# Designing a nanobody against the quinol monooxygenase YgiN

The surface of YgiN covered by this nanobody runs from the end of a helix, through a short acidic loop, and along a strand whose backbone is open to hydrogen bonding. YgiN is a quinol monooxygenase from Pseudomonadota. All structures and binding outcomes described here come from computation, not measurement.

The target sequence is MIHVLAIITTKPGQRDTVLDAFRANVPAVHAEEGCIEYGAAIDTDGVGPIQAPLGPDTFVVVEKWASLDALKAHAAAPHMAAYGARTKEHIVSRVIHVLSPT

The starting nanobody is QVQLVESGGGLAKPGGSLRLSCVATGTINDIPLMGWYRQAPGKDRELVAEIYIGGSTYYADSVKGRFTISRDDAKNAVYLQMSDLKSEDTAVYYCNIVDRYKRGDYLLSNEYWGQGTRVTVSS

This is the structural model for those sequences.
Amino acid sequence: MIHVLAIITTKPGQRDTVLDAFRANVPAVHAEEGCIEYGAAIDTDGVGPIQAPLGPDTFVVVEKWASLDALKAHAAAPHMAAYGARTKEHIVSRVIHVLSPT
Amino acid sequence: QVQLVESGGGLAKPGGSLRLSCVATGTINDIPLMGWYRQAPGKDRELVAEIYIGGSTYYADSVKGRFTISRDDAKNAVYLQMSDLKSEDTAVYYCNIVDRYKRGDYLLSNEYWGQGTRVTVSS
């Protein structure tokens, strides 16, 4: 099992535009061999002081892949290239954490 | 609510064969991954073999060429054909299944384990 946290920051006010493109790509990602968990998350309202907010232009893709080979195949998939091209102009930064469970 | 029922363990002689079976029952959504693990006395549980929904397989080096994993998606079953058994294969064998489900555009999972079936290989 490989866990991934992909922290995506968009240009101001463009998060919903990128999330629309993300959702359009979801069926293709879920159909990939070795995709175990995959979805986008944003700040929960009303948490209080323990929360370090991501902010209104950031979302996180929370992922689980069966193997590193499955993650590599995902990164090389044509639908990921198409998603990347559609969203490139809206994205300021991507910070990718590839993690192993302890 | 998924339950795994393992069978096919027992006593074998070196060079012998056994076939392990595991059937998943209950509320099953989609099973991208099934596998067999084993735990020998005093050792950590180790992966033996796994099979993906697309038919891709992985085998531990210690069992390559001797063990074959297969799945029957109509029965939600996974099998381990063990051939050319060695004393080092003596362990409790556990079935493992990853079940995944969707909530909206979010894909989530649960992991399930069998109770274990004992395999003993001795002269």

Residues are numbered sequentially along each chain, without an antibody numbering scheme. At the start, the binder's CDR1 touches target I36, CDR2 meets target E33 and A66, and CDR3 lies along target C35 to A40. Each variant is built on and compared with the reference, the best design so far. Substitutions always refer to the binder.

## The patch around target I36 and E37

Does I53R+V98I compromise recognition of the target? No, predicted recognition improves, and this variant becomes the reference. In CDR3, V98 only grazes target M1 and I36, whereas isoleucine, one carbon larger, rests against both hydrophobic side chains. In CDR2, R53 trades a faint contact with target E33 for no steady contact. Binder Y52 gains target G34, while binder D105 loses its salt bridge to target R23 and its contact with V26. Better filling at position 98 is a plausible explanation, though neither substitution is tested alone.

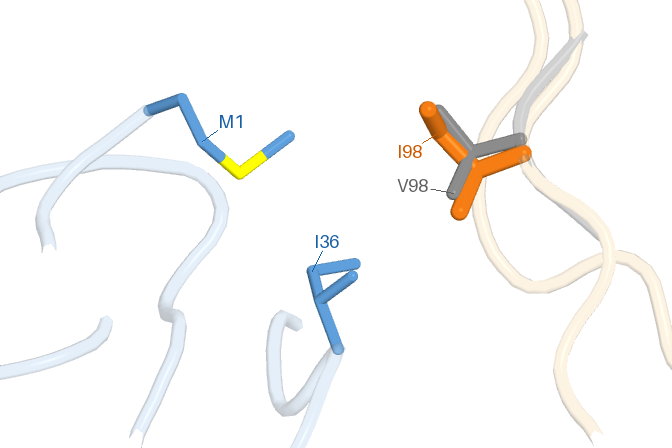
V98I beside target M1 and I36, with the old side chain in gray, the new one in orange and target residues in blue. Each close-up shows one of several predicted models, with close polar atoms joined by dashes; only those that persist from model to model count as bonds in the text.

How does L33F+S109K alter the way the binder recognises the target? Predicted recognition worsens sharply, and the complex cannot be modelled with confidence. In the reference, CDR1's L33 just brushes target A66, while CDR3's S109 hydrogen-bonds to target E37 through both backbone and side chain. Lysine might seem a natural partner for glutamate, but it may be too long to replace serine at such close range. The larger F33 could also contribute.

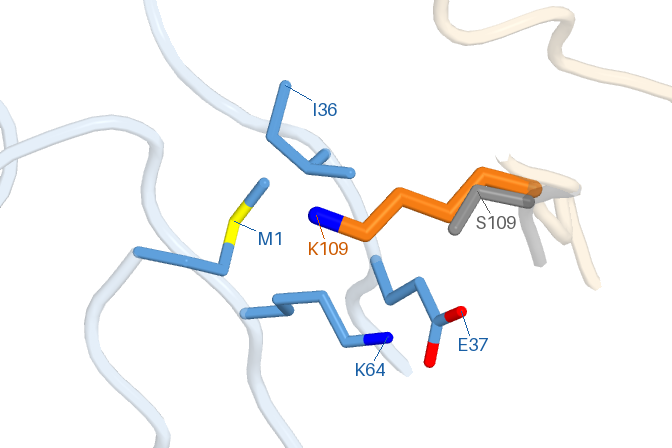
S109K laid onto the earlier design's pose, with target M1, I36, E37 and K64.

Should Y52R+S109L be considered a gain-of-binding variant? No, it is predicted to lose a great deal of binding, and no reliable pose emerges. The ring of Y52 in CDR2 normally lies against target E33, G34 and A66, and arginine replaces it with a flexible, charged chain. Leucine at 109 has no hydroxyl to offer target E37. Either loss could matter.

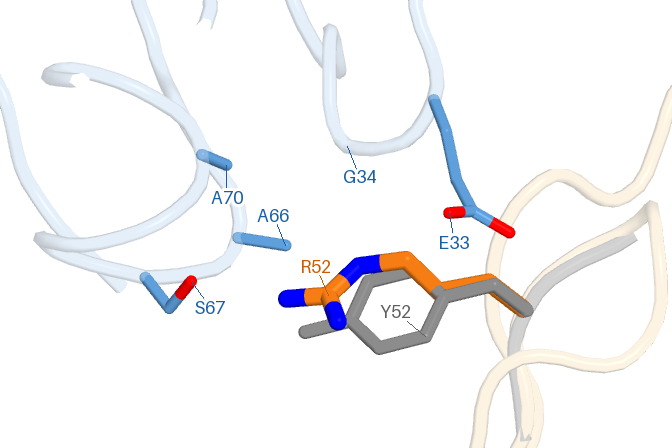
Y52R laid onto the earlier design's pose, with target E33, G34, A66, S67 and A70.

## CDR3 along target Y38 to A40

In which direction does Y52K+Y106W push binding? The prediction goes steeply downward, leaving the binder's placement uncertain. Lysine removes the ring at binder position 52, while tryptophan enlarges the CDR3 ring that covers target G39 and A40. This pair alone cannot tell us which change is costly.

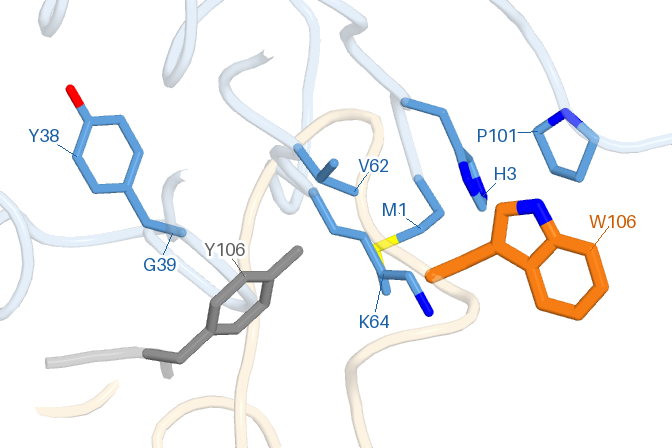
Y106W laid onto the earlier design's pose, with target residues including Y38, G39, V62 and K64.

Does D105A+L107F compromise recognition? Yes, predicted recognition is severely compromised, with no dependable model of the complex. Binder D105 has only target R23 as a partner. Binder L107 is more central, nestling against target H30, I36 and E37 and pairing its backbone with that of Y38. A rigid phenyl ring may fit this space less well than leucine, although the lost aspartate cannot be ruled out.

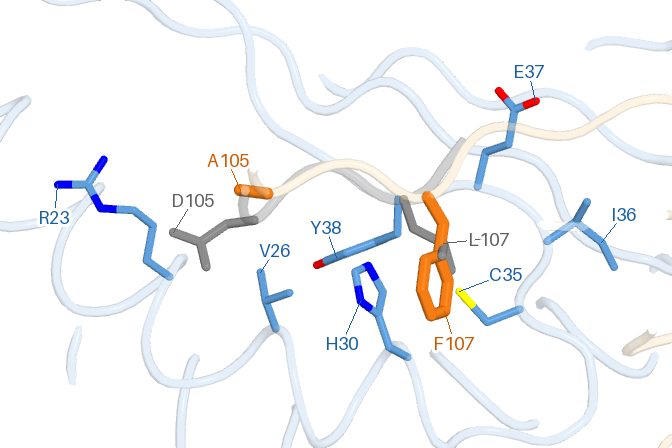
L107F and D105A with target R23, V26, H30 and C35 through Y38.

How does D105G+Y106W change recognition of the target? Predicted recognition improves, and this variant becomes the reference, keeping I53R+V98I. W106 still covers target G39 and A40, but also reaches V62 and hydrogen-bonds to the A40 backbone. G105 gives up target R23 and lightly skims V26, H30 and Y38. Binder R100 gains a bond to the target E32 backbone, and the backbone of binder L107 gains one to target H30. In CDR2, Y52 loses target G34 and S56 loses its bond to target E33.

The broad indole seems suited to this patch of small residues, and glycine may help the loop settle, but their contributions cannot be separated. Since tryptophan is accommodated here, Y52K becomes the likelier cause of the earlier loss.

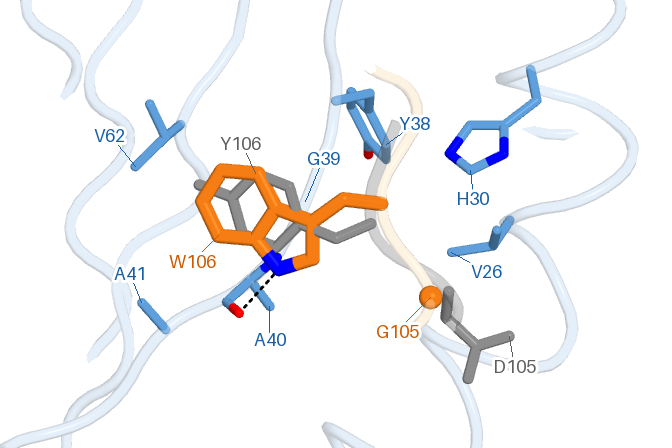
Y106W and D105G with target V26, H30, Y38, G39, A40, A41 and V62.

## The target loop and strand from H30 to E37

Is G54F+S109K a gain-of-binding variant? No, predicted binding falls heavily, and the binder has no well-defined position. G54 in CDR2 normally bonds to target E33 through its backbone, and phenylalanine adds considerable bulk there. Lysine again displaces the serine that holds target E37. That recurrence casts suspicion on position 109 without clearing F54.

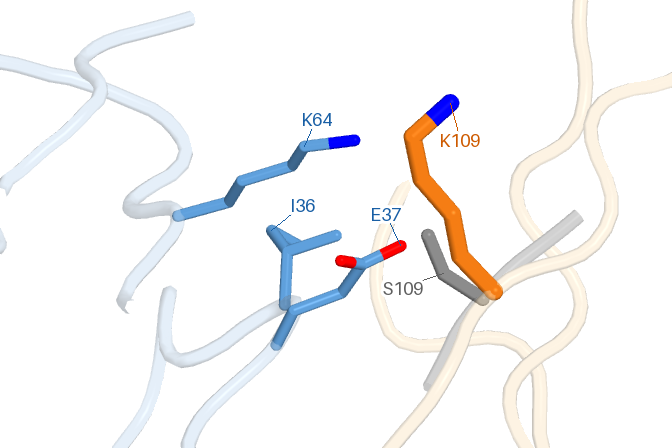
S109K with target I36, E37 and K64.

Which way does R100Y+L108N move binding? It moves far downward in the prediction, which yields no trustworthy pose. R100 in CDR3 hydrogen-bonds to the target backbone at H30, E32 and C35. Arginine's guanidinium can donate to several carbonyls at once, which tyrosine's single hydroxyl cannot. Binder L108 only brushes target I36 and E37, so the arginine looks the greater loss.

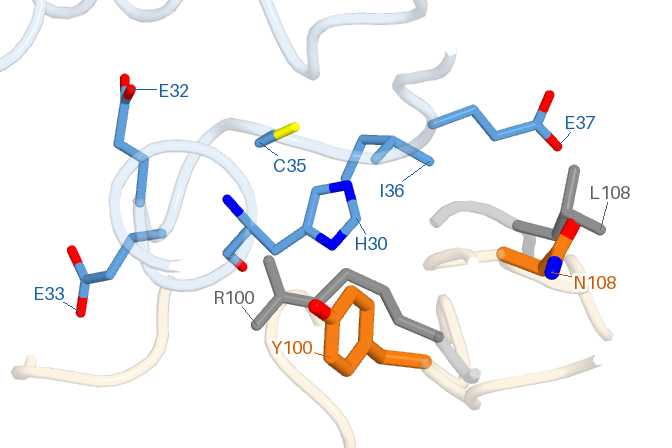
R100Y and L108N laid onto the earlier design's pose, with target H30, E32, E33, C35, I36 and E37.

Does G55R+R100Y compromise recognition? Yes, predicted recognition suffers greatly, and the arrangement of the complex is unresolved. G55 in CDR2 makes only glancing contact with target E33, and an arginine there could in principle pair with that glutamate. Any such benefit fails to rescue the variant, which again lacks the arginine that binds the target backbone.

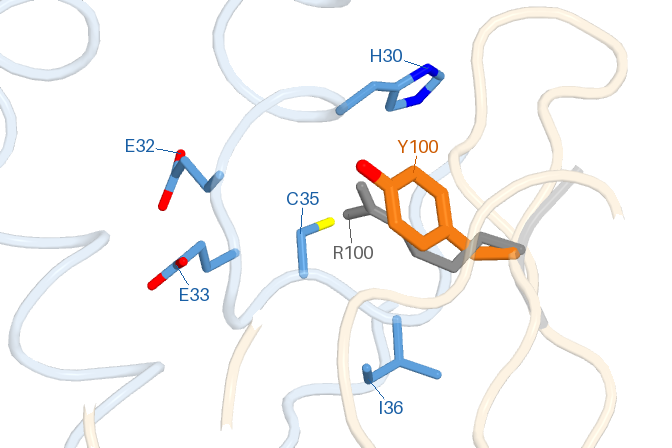
R100Y laid onto the earlier design's pose, with target H30, E32, E33, C35 and I36.

What does G55D+L107W do to recognition? Predicted recognition becomes much worse, without a credible pose. Aspartate puts a negative charge near the acidic target E33. Tryptophan must fit where binder L107 sits among target H30, C35, I36 and E37, with its backbone bonded to H30 and Y38. Both repulsion and crowding are possible causes.

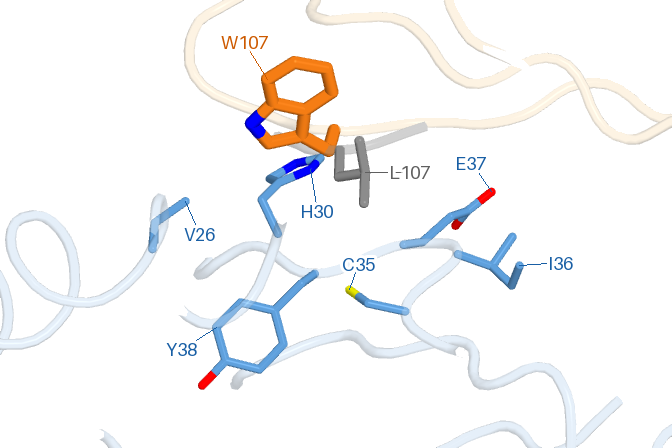
L107W with target V26, H30 and C35 through Y38.

Should R100K+L108P be counted as a gain in binding? No, the predicted loss is large, and the model cannot place the binder reliably. Lysine keeps the charge of R100, but its single amino group probably cannot span the same stretch of target backbone. Proline also constrains the binder's main chain between L107 and S109, both hydrogen-bonded to the target, so lysine may not be solely responsible.

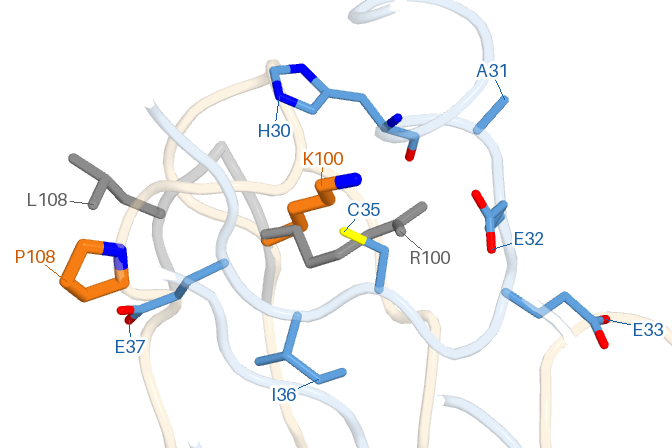
R100K and L108P laid onto the earlier design's pose, with target H30 through E33 and C35 through E37.

## The CDR loops around target E33, A66 and the strand

In which direction does Y52R+K102L push binding? Predicted binding goes far downward. R52 stays against target E33 and adds a hydrogen bond to S67, but gives up A66. In CDR3, K102 rests on target H30, which leucine hardly reaches. Binder I98 also loses target M1 and I36, and binder R100 loses its bond to target E32. The new polar contact apparently cannot repay these losses.

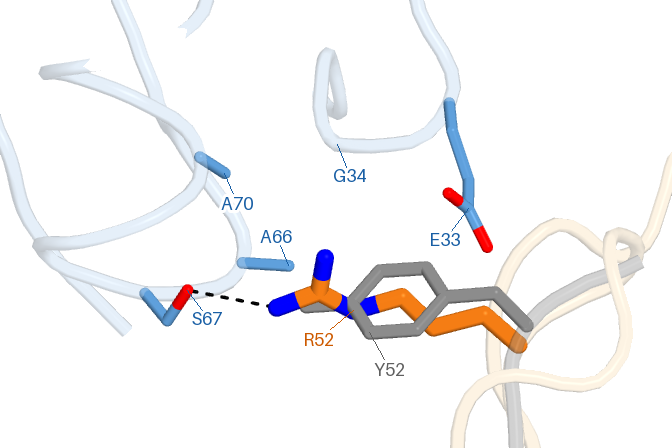
Y52R with target E33, G34, A66, S67 and A70.

Does Y52L+G54P compromise recognition? No, predicted recognition is essentially unaffected, and the reference stays. L52 keeps target E33 but loses A66, while P54 replaces a backbone hydrogen bond to E33 with side-chain contact. Binder P32 settles against target I36, and binder S56 regains its bond to target E33. Meanwhile, binder R100 and L107 lose their bonds to target E32 and H30, respectively. These exchanges seem to balance, so an aromatic ring at 52 is not indispensable.

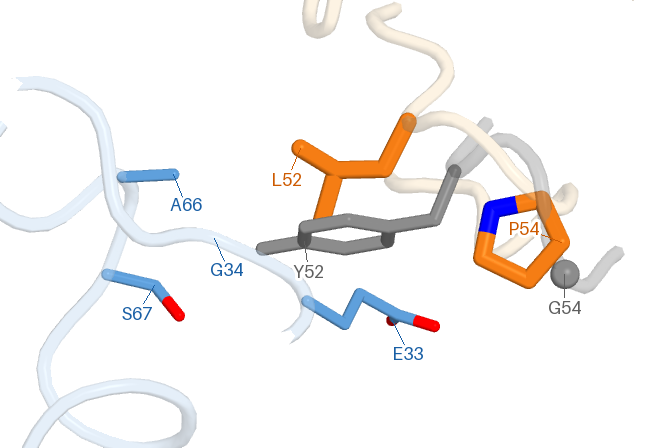
Y52L and G54P with target E33, G34, A66 and S67.

How does L33W+L107F alter recognition? Predicted recognition worsens greatly. W33 in CDR1 lies against target M1 and A66, improving on leucine's faint touch. F107 keeps target H30, E37 and the backbone pairing with Y38, but loses C35, I36 and the hydrogen bond to H30. Elsewhere, binder Y52, S56 and W106 gain contacts, while binder G54 and R100 lose bonds to target E33 and E32. The poorer seating at 107 may outweigh everything added around it.

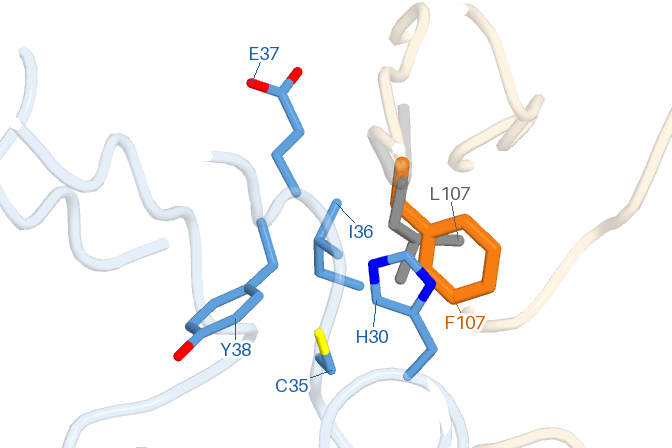
L107F with target H30, C35, I36, E37 and Y38.

Does P32W+R53L qualify as a gain-of-binding variant? No, it is predicted to lose binding. P32 in CDR1 only skims target E33 and I36, whereas tryptophan bonds to the E33 backbone and covers G34, I36 and A66. Position 53 remains marginal as leucine. Although binder R100 picks up target I36, binder I98 loses target M1 and I36, and binder Y52 loses target E33. The large ring may win its contacts by displacing its neighbours.

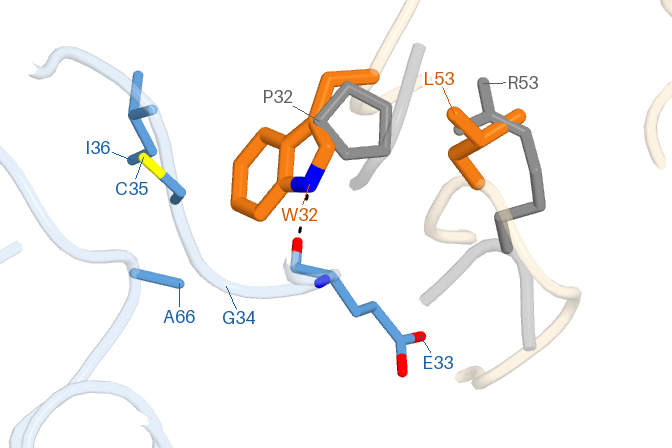
P32W and R53L with target E33, G34, C35, I36 and A66.

Where does G54L+L107W take binding? The prediction drops a long way, and no convincing pose is found. Leucine adds a side chain where binder G54 bonds to target E33, and tryptophan again replaces the closely seated binder L107. Crowding against the target strand would fit the results for both phenylalanine and tryptophan at 107.

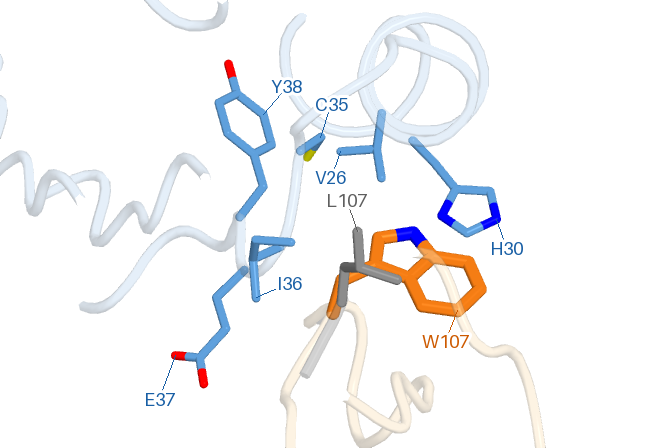
L107W with target V26, H30, C35, I36, E37 and Y38.

Does P32V+G54L compromise recognition? No, predicted recognition is about the same, and the reference is retained. V32 touches target E33 and I36 as lightly as proline does. L54 preserves the backbone bond to target E33 and adds side-chain contact, and binder S56 bonds to E33 again. Binder R100 gains target I36 but loses E32, while binder I98 loses target I36. Leucine can thus be accommodated at 54, which points to L107W as the problem in the preceding variant.

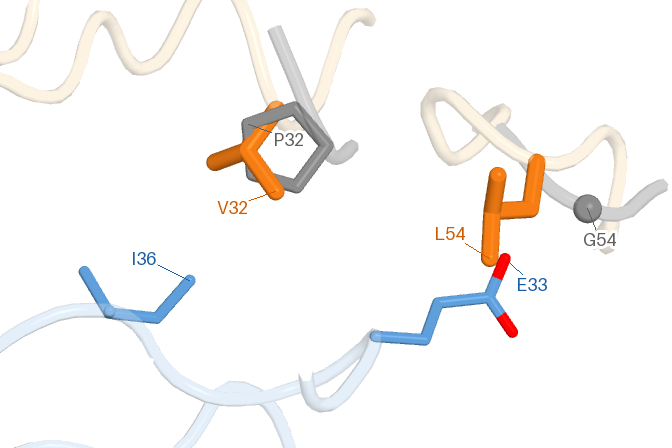
G54L and P32V with target E33 and I36.

How does G54M+S109M affect recognition? Predicted recognition deteriorates sharply, and the bound arrangement is left in doubt. Methionine adds bulk beside target E33 at position 54 and removes the hydroxyl that bonds to target E37 at 109. Since 54 accepts leucine and proline in other variants, losing the serine is the more likely cause.

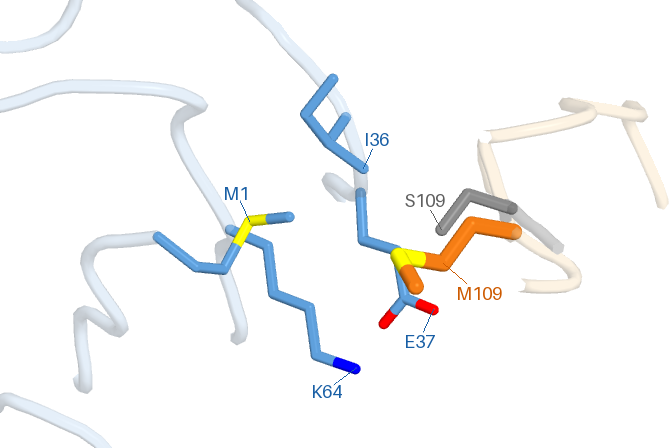
S109M with target M1, I36, E37 and K64.

## The whole interface

The best design carries I53R+V98I+D105G+Y106W. It is predicted to bind far better than the starting nanobody, although its modelled interface is only moderately confident.

Its sequence is QVQLVESGGGLAKPGGSLRLSCVATGTINDIPLMGWYRQAPGKDRELVAEIYRGGSTYYADSVKGRFTISRDDAKNAVYLQMSDLKSEDTAVYYCNIIDRYKRGGWLLSNEYWGQGTRVTVSS

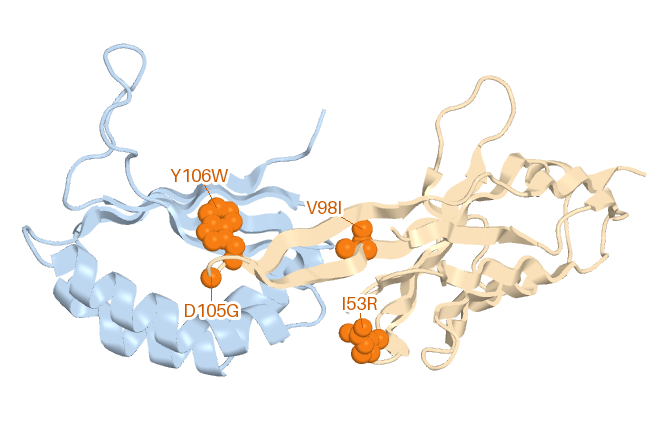
The final complex, with the target in pale blue, the binder in pale orange and side chains that differ from the start as orange spheres.

The predictions favor a CDR3 that fits closely along the target's backbone, though paired substitutions make each preference an inference. They favor arginine at binder position 100 for the backbone of target H30, E32 and C35, leucine at 107 for the space beside target H30 and C35 to Y38, and a small hydroxyl side chain at 109 for target E37. Around this core, they favor isoleucine at 98 against target M1 and I36, lysine at 102 against target H30, and tryptophan at 106 over target G39, A40 and V62, accompanied by glycine at 105.

CDR2 appears more forgiving near target E33, where binder position 52 takes tyrosine or leucine and 54 takes glycine, proline or leucine in the combinations tried. The predictions argue against positive charge at 52, aromatic rings at 107, longer side chains at 109 and replacing R100. They also discourage bulky CDR1 residues whose new contacts come at the expense of those already in place.